Q: The target is a bacterial response regulator: MPQTASKNARAVQRQTARPRIVSVEDDEDVQEVLRTWLSRDYDLVVLPHGEDLIDEVQLLQPDLVMLDIGLPGPDGLLLCQRLRRLSRLATVPILIFSGRQDDEAFLSSVQAGASSFLLKPVTKEELLGRLSELLER

The starting antibody Fv is: VH: EVQLQQSGPELVKPGASVKVSCKASGYTFSDPAMYWVKQSHGKSLEWIGYIVLFRGLASYNQKFKGKATLTVDKSSSTAFMHLNSLTSEDSAVYYCARNFDGAGGILDYWGQGTSVTVSS VL: DIVLTQSPASLAVSLGQRATISCKASQSVGDGEVTFLNWYQQKPGQPPKLLIYALSNLASAIPARFSGSGSGTDFTLNIHPVQEEDAATYYCQQTLNVPTTFGGGTKLEIK

A model of the two together, with the target as the first chain:
């Protein structure tokens, strides 16, 4: 479900006041849950893999990025570090949204510059509450 | 407004232990970590470690492993640092601090500091 | 560990003039895109206050008379024009590598 239409048209024609969230999520069932839960309140863009994330965020200018650190391909923690390298996104909230529960993953996410994290599975209320909180900064 | 309120000064004897508290207000549980910093004699700053507030998991500067133990009480939004086996070299001001913007290790909110004095 | 060496240890600058504070790192604190070098101000009896992050970005509510610059291993904090409230100790910090480390500080006095 990646939004691969013209990147310039998308950046120029942001037509909603809703905050934009870019989510990198490879699990199709989770993608559908996210669309169902978030699309009312947010302009949600789901990327099924991290390969285009750096280019996409520069065009989309998201208000928040959600990352799964268990992604195939580019390591989600490496992607988090790369996002922090972008000066426009140095302070954009990065939410780690992952099923990984090991202590190393959480400690590494802090070093990579994550703003917050939630373990899958979560309730709708938990996710919406965390997103609202991060975006009110 | 984010505020970090630390416990008051400690005067203790060598060999004792001390527990410094850091209560966050205006803070939400979205922040990933609380950092602790030592300042000896008002001159140098040393990072002690951080604790991941959501999980209570700590990472330490190797220099402070065995000296400091970091914990958190999530229900009260309070972080704690326990210092054991105190010597005069542990006399310092200790700060808690957090990274509000998530850019690892940049500390834009600091507690007021807790003076620990170890006297014989 | 990355060692940060500040110079001078102290300086006195006349009101309205320029203060220049150096921070030298034992190795690069940049990754080719971002420089992970930050500056803090600390007045007596107060905690440190973030001034500048990622080389040259002013923290919230910090006046434009503060600026940071540099590259590689050599970094500079400039304060111009210096005002009376700028009397403080200034610290650099690197956040590229764990453990994060700080410089030894530079005390600024106003003549």

A: Every structure and every effect on binding described here is a computational prediction, not an experimental measurement.

Q: Numbering each chain sequentially, with antibody residues marked VH or VL, what do VH Arg55Leu, Ala58Leu, Phe100Tyr and Gly102Ser do?

A: The calculation strongly disfavors them. VH Arg55 salt-bridges target Asp103 and hydrogen-bonds to the target Gln101 backbone, which leucine's side chain cannot do. The variant has no reliable pose, so that explanation is an inference.

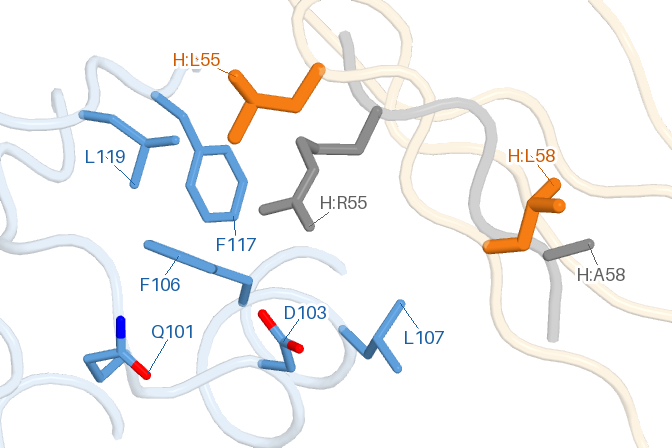
VH Arg55Leu and Ala58Leu, old side chains gray and new orange, with target Gln101, Asp103 and Phe106 in blue. Throughout, dashed lines are the polar contacts of just the one model drawn; the text counts only contacts that most of the models share.

Q: What about VH Tyr50His, Val52Tyr and Phe100Asp with VL Asp31Glu?

A: They are also strongly disfavored. VH Tyr50 hydrogen-bonds to the target Leu107 backbone and lies against Val110 and Gln111. A shorter histidine might not reach, though the new contacts are uncertain.

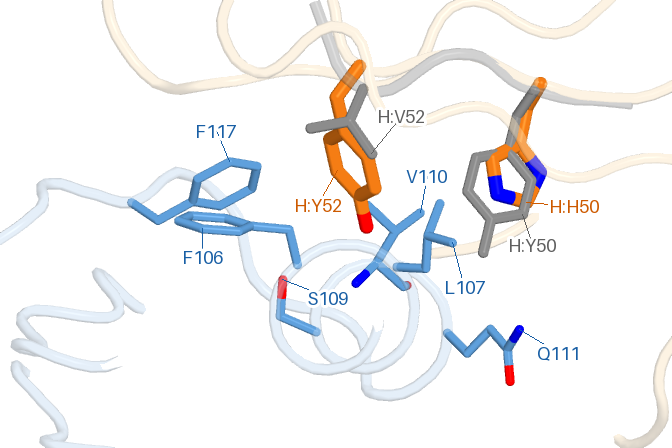
VH Val52Tyr and Tyr50His, overlaid on the earlier pose, near target Leu107 and Val110.

Q: And VH Ser30Asn and Gly104Ser with VL Asp31Thr and Val34Phe?

A: This round is disfavored. VL Asp31 and Val34 both rest against target Arg85, the aspartate forming a salt bridge. No dependable pose emerges, but neutral threonine cannot keep that charge pairing.

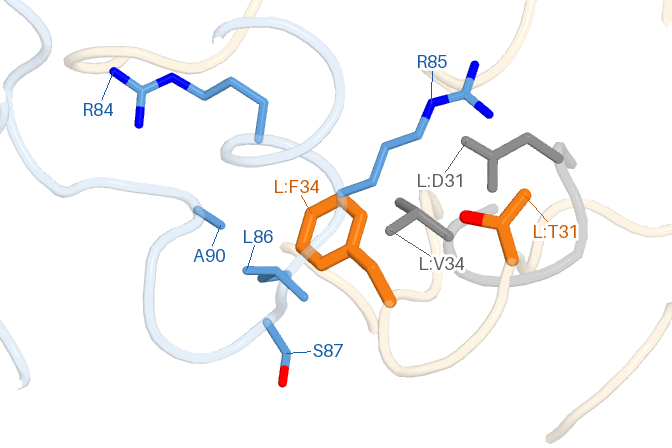
VL Val34Phe and Asp31Thr beside target Arg84 and Arg85.

Q: How do VH Tyr35Met, Phe54Val, Arg55Ser and Gly102Tyr fare?

A: The calculation disfavors them, leaving the placement uncertain. Smaller residues plausibly sacrifice VH Phe54's hydrophobic contact with target Phe117 and Leu119, along with VH Arg55's salt bridge.

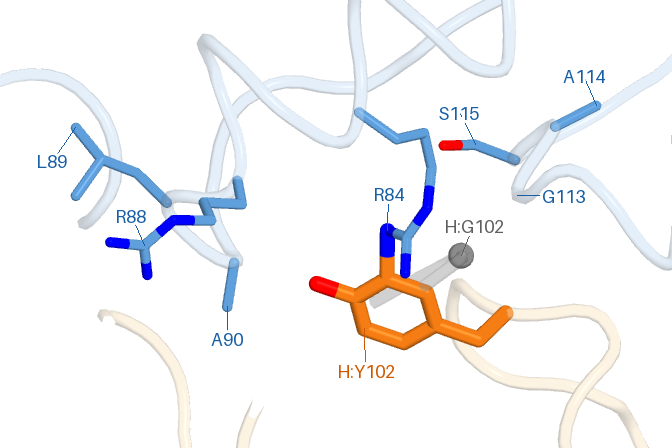
VH Gly102Tyr near target Arg84, Ala90 and Gly113.

Q: What of VH Asp101Thr, Gly102Ser and Ala103Leu with VL Val98Leu?

A: These are disfavored. VH Asp101 contacts target Thr91, the VH Gly102 backbone hydrogen-bonds to target Arg84, and VL Val98 meets target Gln111. Without a trustworthy new pose, the cause is unclear.

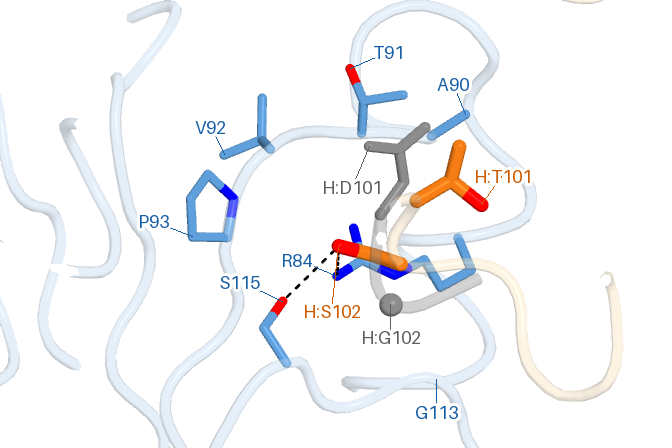
VH Gly102Ser and Asp101Thr near target Arg84 and Thr91.

Q: And VH Tyr27His, Thr28Pro, Asp101Thr and Gly102Thr?

A: The calculation strongly favors this set, which becomes the incumbent. The pose shifts. In CDR-H1, VH Pro28 trades a hydrogen bond to target Glu133 for packing, and VH His27 grazes the same residue. In CDR-H3, both threonines only brush target Thr91, and the backbone bond to target Arg84 disappears. These light contacts hardly explain the gain, which may come from the repositioning.

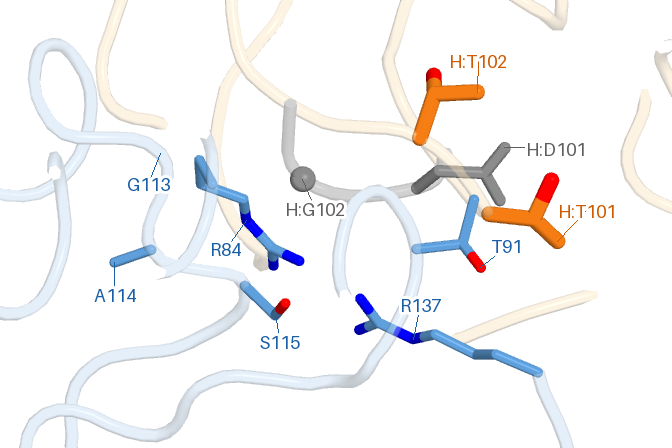
VH Asp101Thr and Gly102Thr with target Arg84, Thr91 and Arg137.

Q: From there, what do VH Pro28Thr, Asp31Glu, Tyr50Arg and Phe54Asn do?

A: They are heavily disfavored, with no settled pose. In the incumbent, VH Asp31 hydrogen-bonds to target Ser116 and salt-bridges Arg130 and Arg137, while VH Tyr50 and Phe54 cover target Val110 and Phe106. Arginine and asparagine probably suit that nonpolar surface poorly.

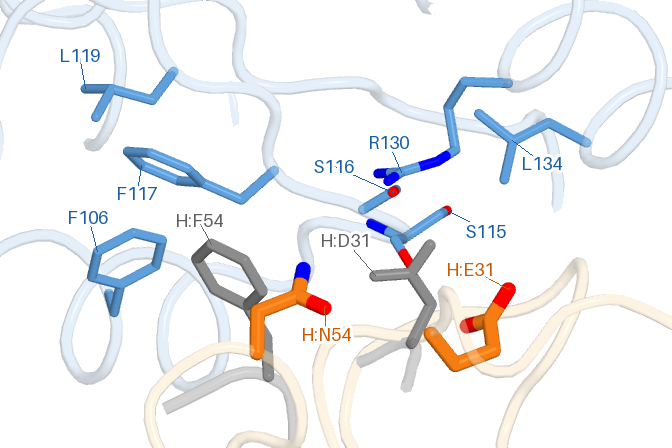
VH Asp31Glu and Phe54Asn near target Phe106, Ser116 and Arg130.

Q: What about VH Asp31Arg, Leu57Asp and Phe100Leu with VL Asp31Asn?

A: This combination is strongly disfavored. Its geometry is unresolved, but repulsion is plausible: VH Arg31 would face target Arg130 and Arg137, and VH Asp57 replaces a leucine lying against target Asp103, Phe106 and Leu107.

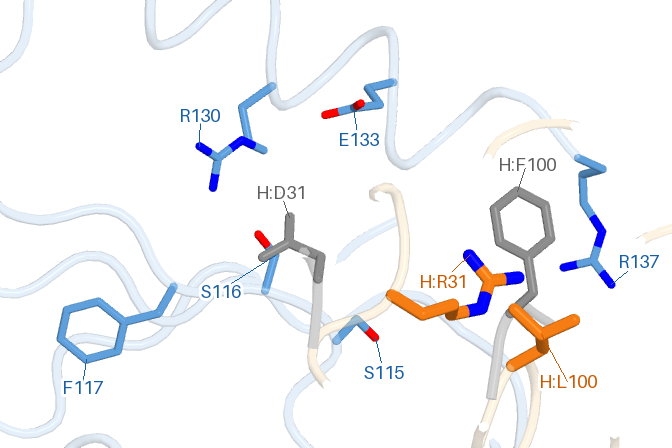
VH Asp31Arg and Phe100Leu near target Arg130 and Arg137.

Q: And VL Asp31Gly, Phe36Leu, Tyr53Asp and Leu96Pro?

A: The calculation disfavors them. VL Leu36 still contacts target Arg85, but VL Gly31 loses the salt bridge to it. Framework position VL 53 also stops touching target Ala90 and Thr91. Either loss could matter.

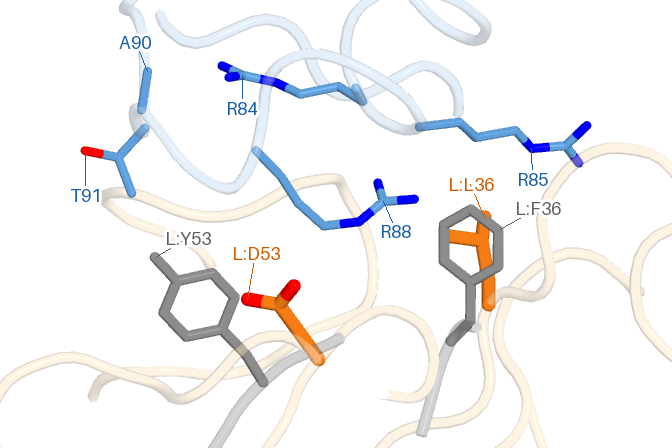
VL Phe36Leu and Tyr53Asp with target Arg85, Ala90 and Thr91.

Q: How about VH Pro32Thr, Ala33Ile and Tyr50His with VL Phe36Leu?

A: They come out strongly disfavored. VH Pro32 sits against target Ser115, and VH Ala33 and Tyr50 share target Val110. Isoleucine might crowd that spot, although no reliable pose confirms it.

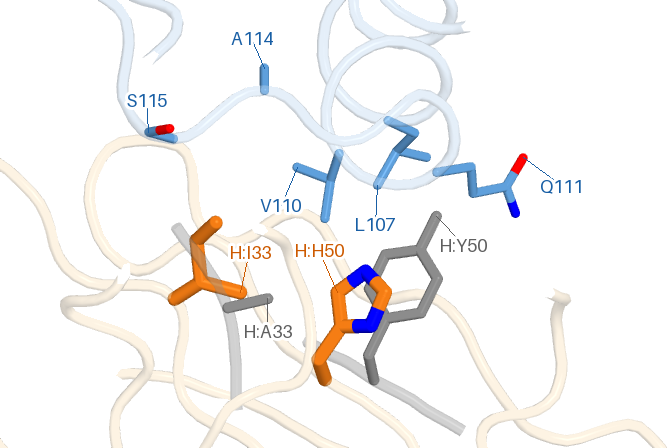
VH Tyr50His and Ala33Ile around target Leu107 and Val110.

Q: What follows from VH Tyr50His, Ser59Glu, Thr101Leu and Thr102Met?

A: The result is strongly disfavored and cannot be placed with confidence. Larger side chains replace the threonines beside target Thr91, and VH Tyr50's hydrogen bond is again at risk. VH Tyr50His recurs in losing rounds, but never alone.

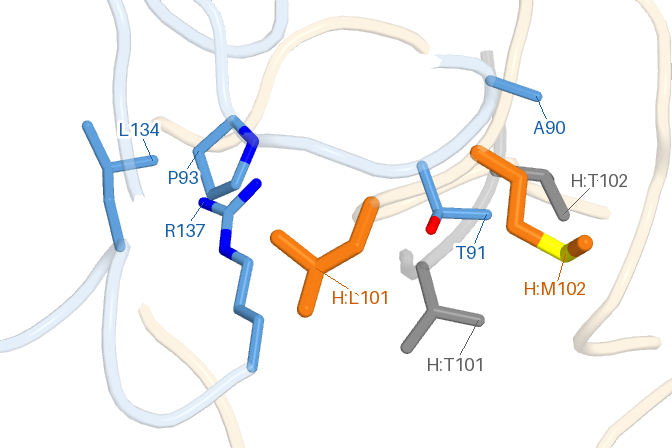
VH Thr101Leu and Thr102Met, overlaid on the earlier pose, near target Thr91 and Arg137.

Q: And VH Phe100Ile and Gly104Lys with VL Asp31Ile and Val34Phe?

A: The calculation strongly disfavors these. VH Lys104 gains a hydrogen bond to the target Gln111 backbone, and VL Phe34 spreads over target Arg84, Arg85, Ser87 and Ala90. VL Ile31, however, touches target Arg85 without a salt bridge, a loss that may outweigh the additions.

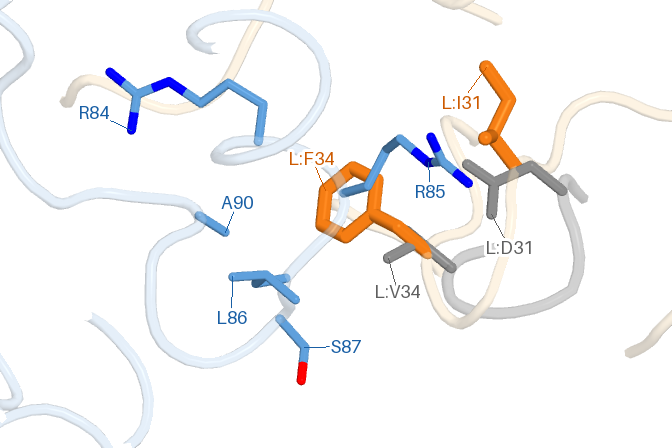
VL Val34Phe and Asp31Ile beside target Arg84, Arg85 and Ser87.

Q: What of VH Val52Leu and Ala103Gly with VL Asp31Glu and Phe36Tyr?

A: They are disfavored. VH Leu52 keeps its contact with target Phe106 and Leu107, and VL Glu31 keeps the salt bridge. The cost may lie in looser packing by VH Gly103 and VL Tyr36, or in VH Asp31 losing its hydrogen bond to target Ser116.

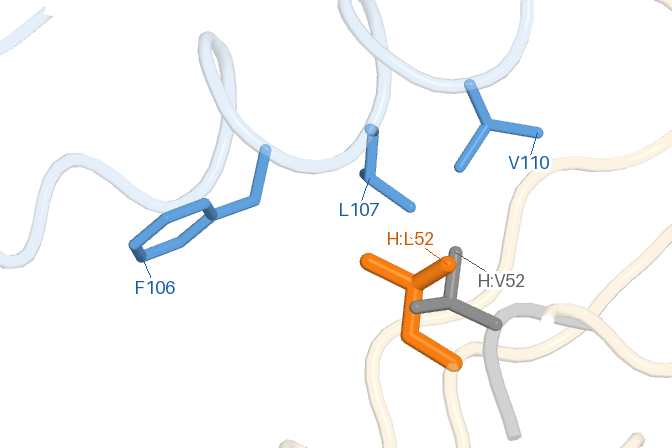
VH Val52Leu with target Phe106, Leu107 and Val110.

Q: How do VH Ser30Thr, Asn99Leu and Ala103Lys with VL Leu55Ala fare?

A: The calculation favors them, and all four enter the incumbent. Where VH Ala103 lies against target Arg84 and Gly113, the long, positive lysine reaches target Asp63 to form a salt bridge. VH Thr101 also gains a hydrogen bond to target Arg84. The other substitutions make no lasting target contact, so lysine is a likely contributor, though not tested alone.

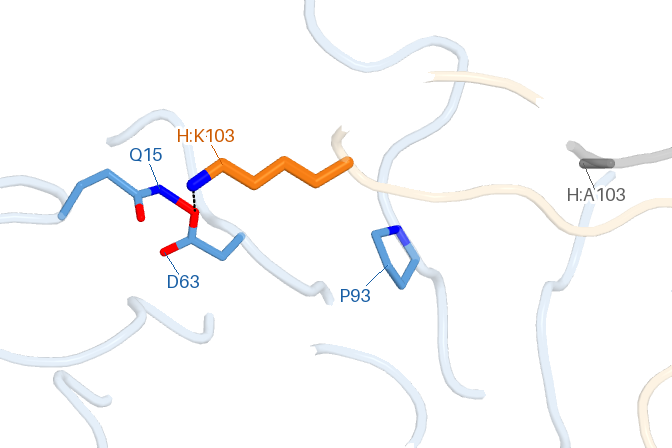
VH Ala103Lys, with the old binder overlaid on the new pose, near target Asp63 and Pro93.

Q: What about VH Ala58Tyr and Thr101Tyr with VL Val34Tyr and Val98Ala?

A: This set is heavily disfavored. VH Thr101 hydrogen-bonds to target Arg84 and Ser115, and a bulky tyrosine probably cannot put its hydroxyl in the same place. The new arrangement is uncertain.

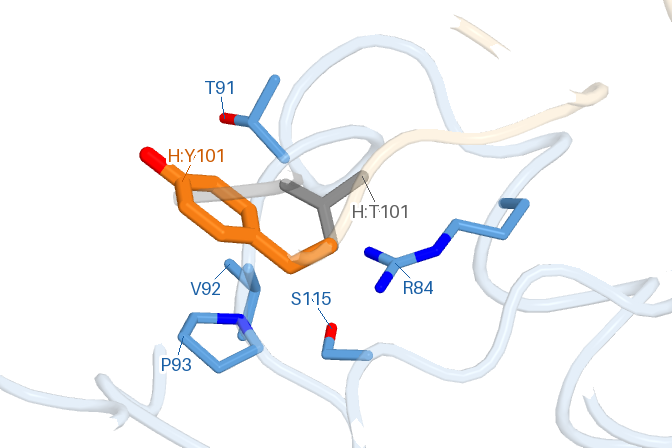
VH Thr101Tyr near target Arg84, Thr91 and Ser115.

Q: And VH Asp31Gln, Tyr50Trp, Phe54Ile and Thr102Gln?

A: They are strongly disfavored. VH Gln102 adds a hydrogen bond to target Ser115, but VH Gln31 loses the bonds to target Ser116 and Arg137. VH Trp50 drops the bond to target Leu107, and VH Ile54 only skims target Phe117. Together, the losses seem to dominate.

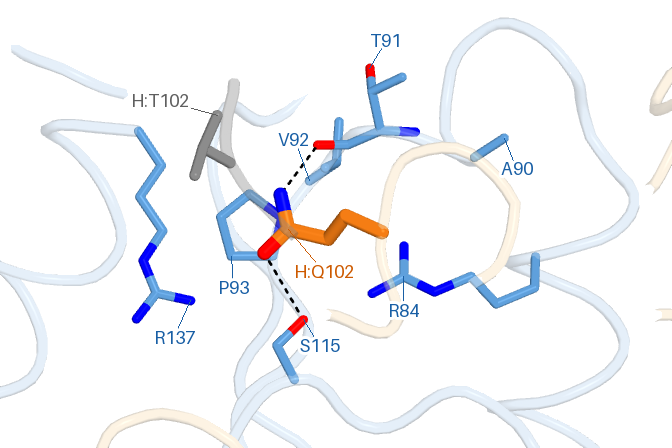
VH Thr102Gln, with the old binder overlaid on the new pose, near target Thr91, Pro93 and Ser115.

Q: What do VH His27Arg, Pro32Asn and Arg55Ile with VL Glu33Met do?

A: The calculation strongly disfavors them. VH His27 hydrogen-bonds to target Glu133, VH Arg55 pairs with target Asp103, and VL Glu33 hydrogen-bonds to target Ser87. No clear pose results, but isoleucine and methionine presumably forfeit the latter two polar links.

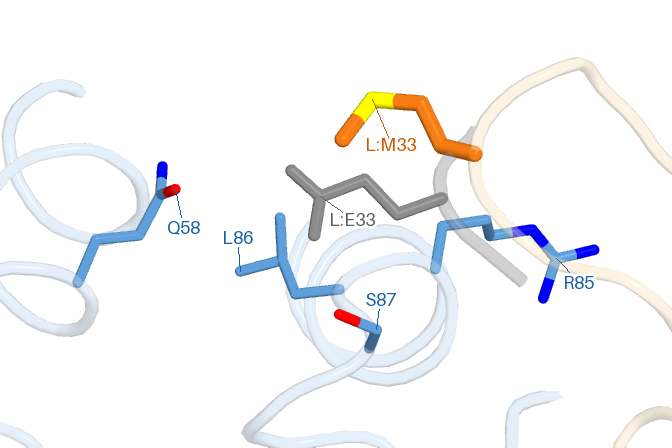
VL Glu33Met, overlaid on the earlier pose, near target Arg85, Leu86 and Ser87.

Q: Which design is best overall?

A: The incumbent from round fourteen, strongly favored over the start and with a confidently predicted interface. It carries VH Tyr27His, Thr28Pro, Ser30Thr, Asn99Leu, Asp101Thr, Gly102Thr and Ala103Lys, plus VL Leu55Ala.

Its sequence is: VH: EVQLQQSGPELVKPGASVKVSCKASGHPFTDPAMYWVKQSHGKSLEWIGYIVLFRGLASYNQKFKGKATLTVDKSSSTAFMHLNSLTSEDSAVYYCARLFTTKGGILDYWGQGTSVTVSS VL: DIVLTQSPASLAVSLGQRATISCKASQSVGDGEVTFLNWYQQKPGQPPKLLIYAASNLASAIPARFSGSGSGTDFTLNIHPVQEEDAATYYCQQTLNVPTTFGGGTKLEIK

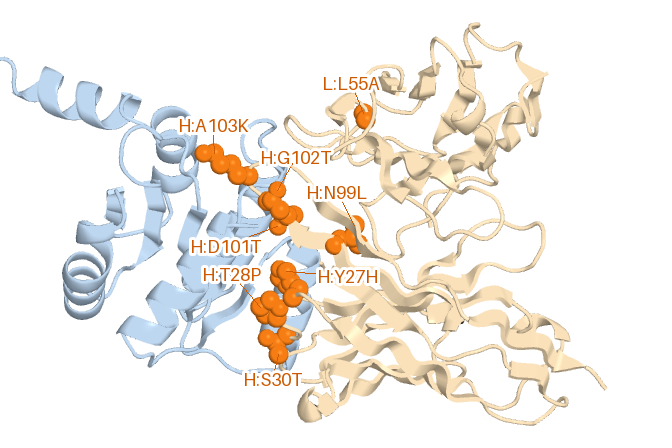
The final complex, target pale blue and binder pale orange, with side chains changed from the start as orange spheres.

Q: What does this target want from a binder?

A: The predictions favor aromatic and nonpolar side chains, VH Tyr50, Phe54 and Leu57, over target Phe106, Leu107, Val110 and Phe117, with the tyrosine also hydrogen-bonding to the backbone. They favor complementary charges: VH Arg55 and Lys103 opposite target Asp103 and Asp63, and VH Asp31 and VL Asp31 opposite target Arg137 and Arg85. Compact, polar threonines at VH 101 and 102 suit the surface around target Thr91.

Combinations that remove those charges, replace the aromatics or enlarge the threonines are disfavored, even when they add contacts elsewhere. Because the substitutions always come in groups, each single-position preference remains an inference.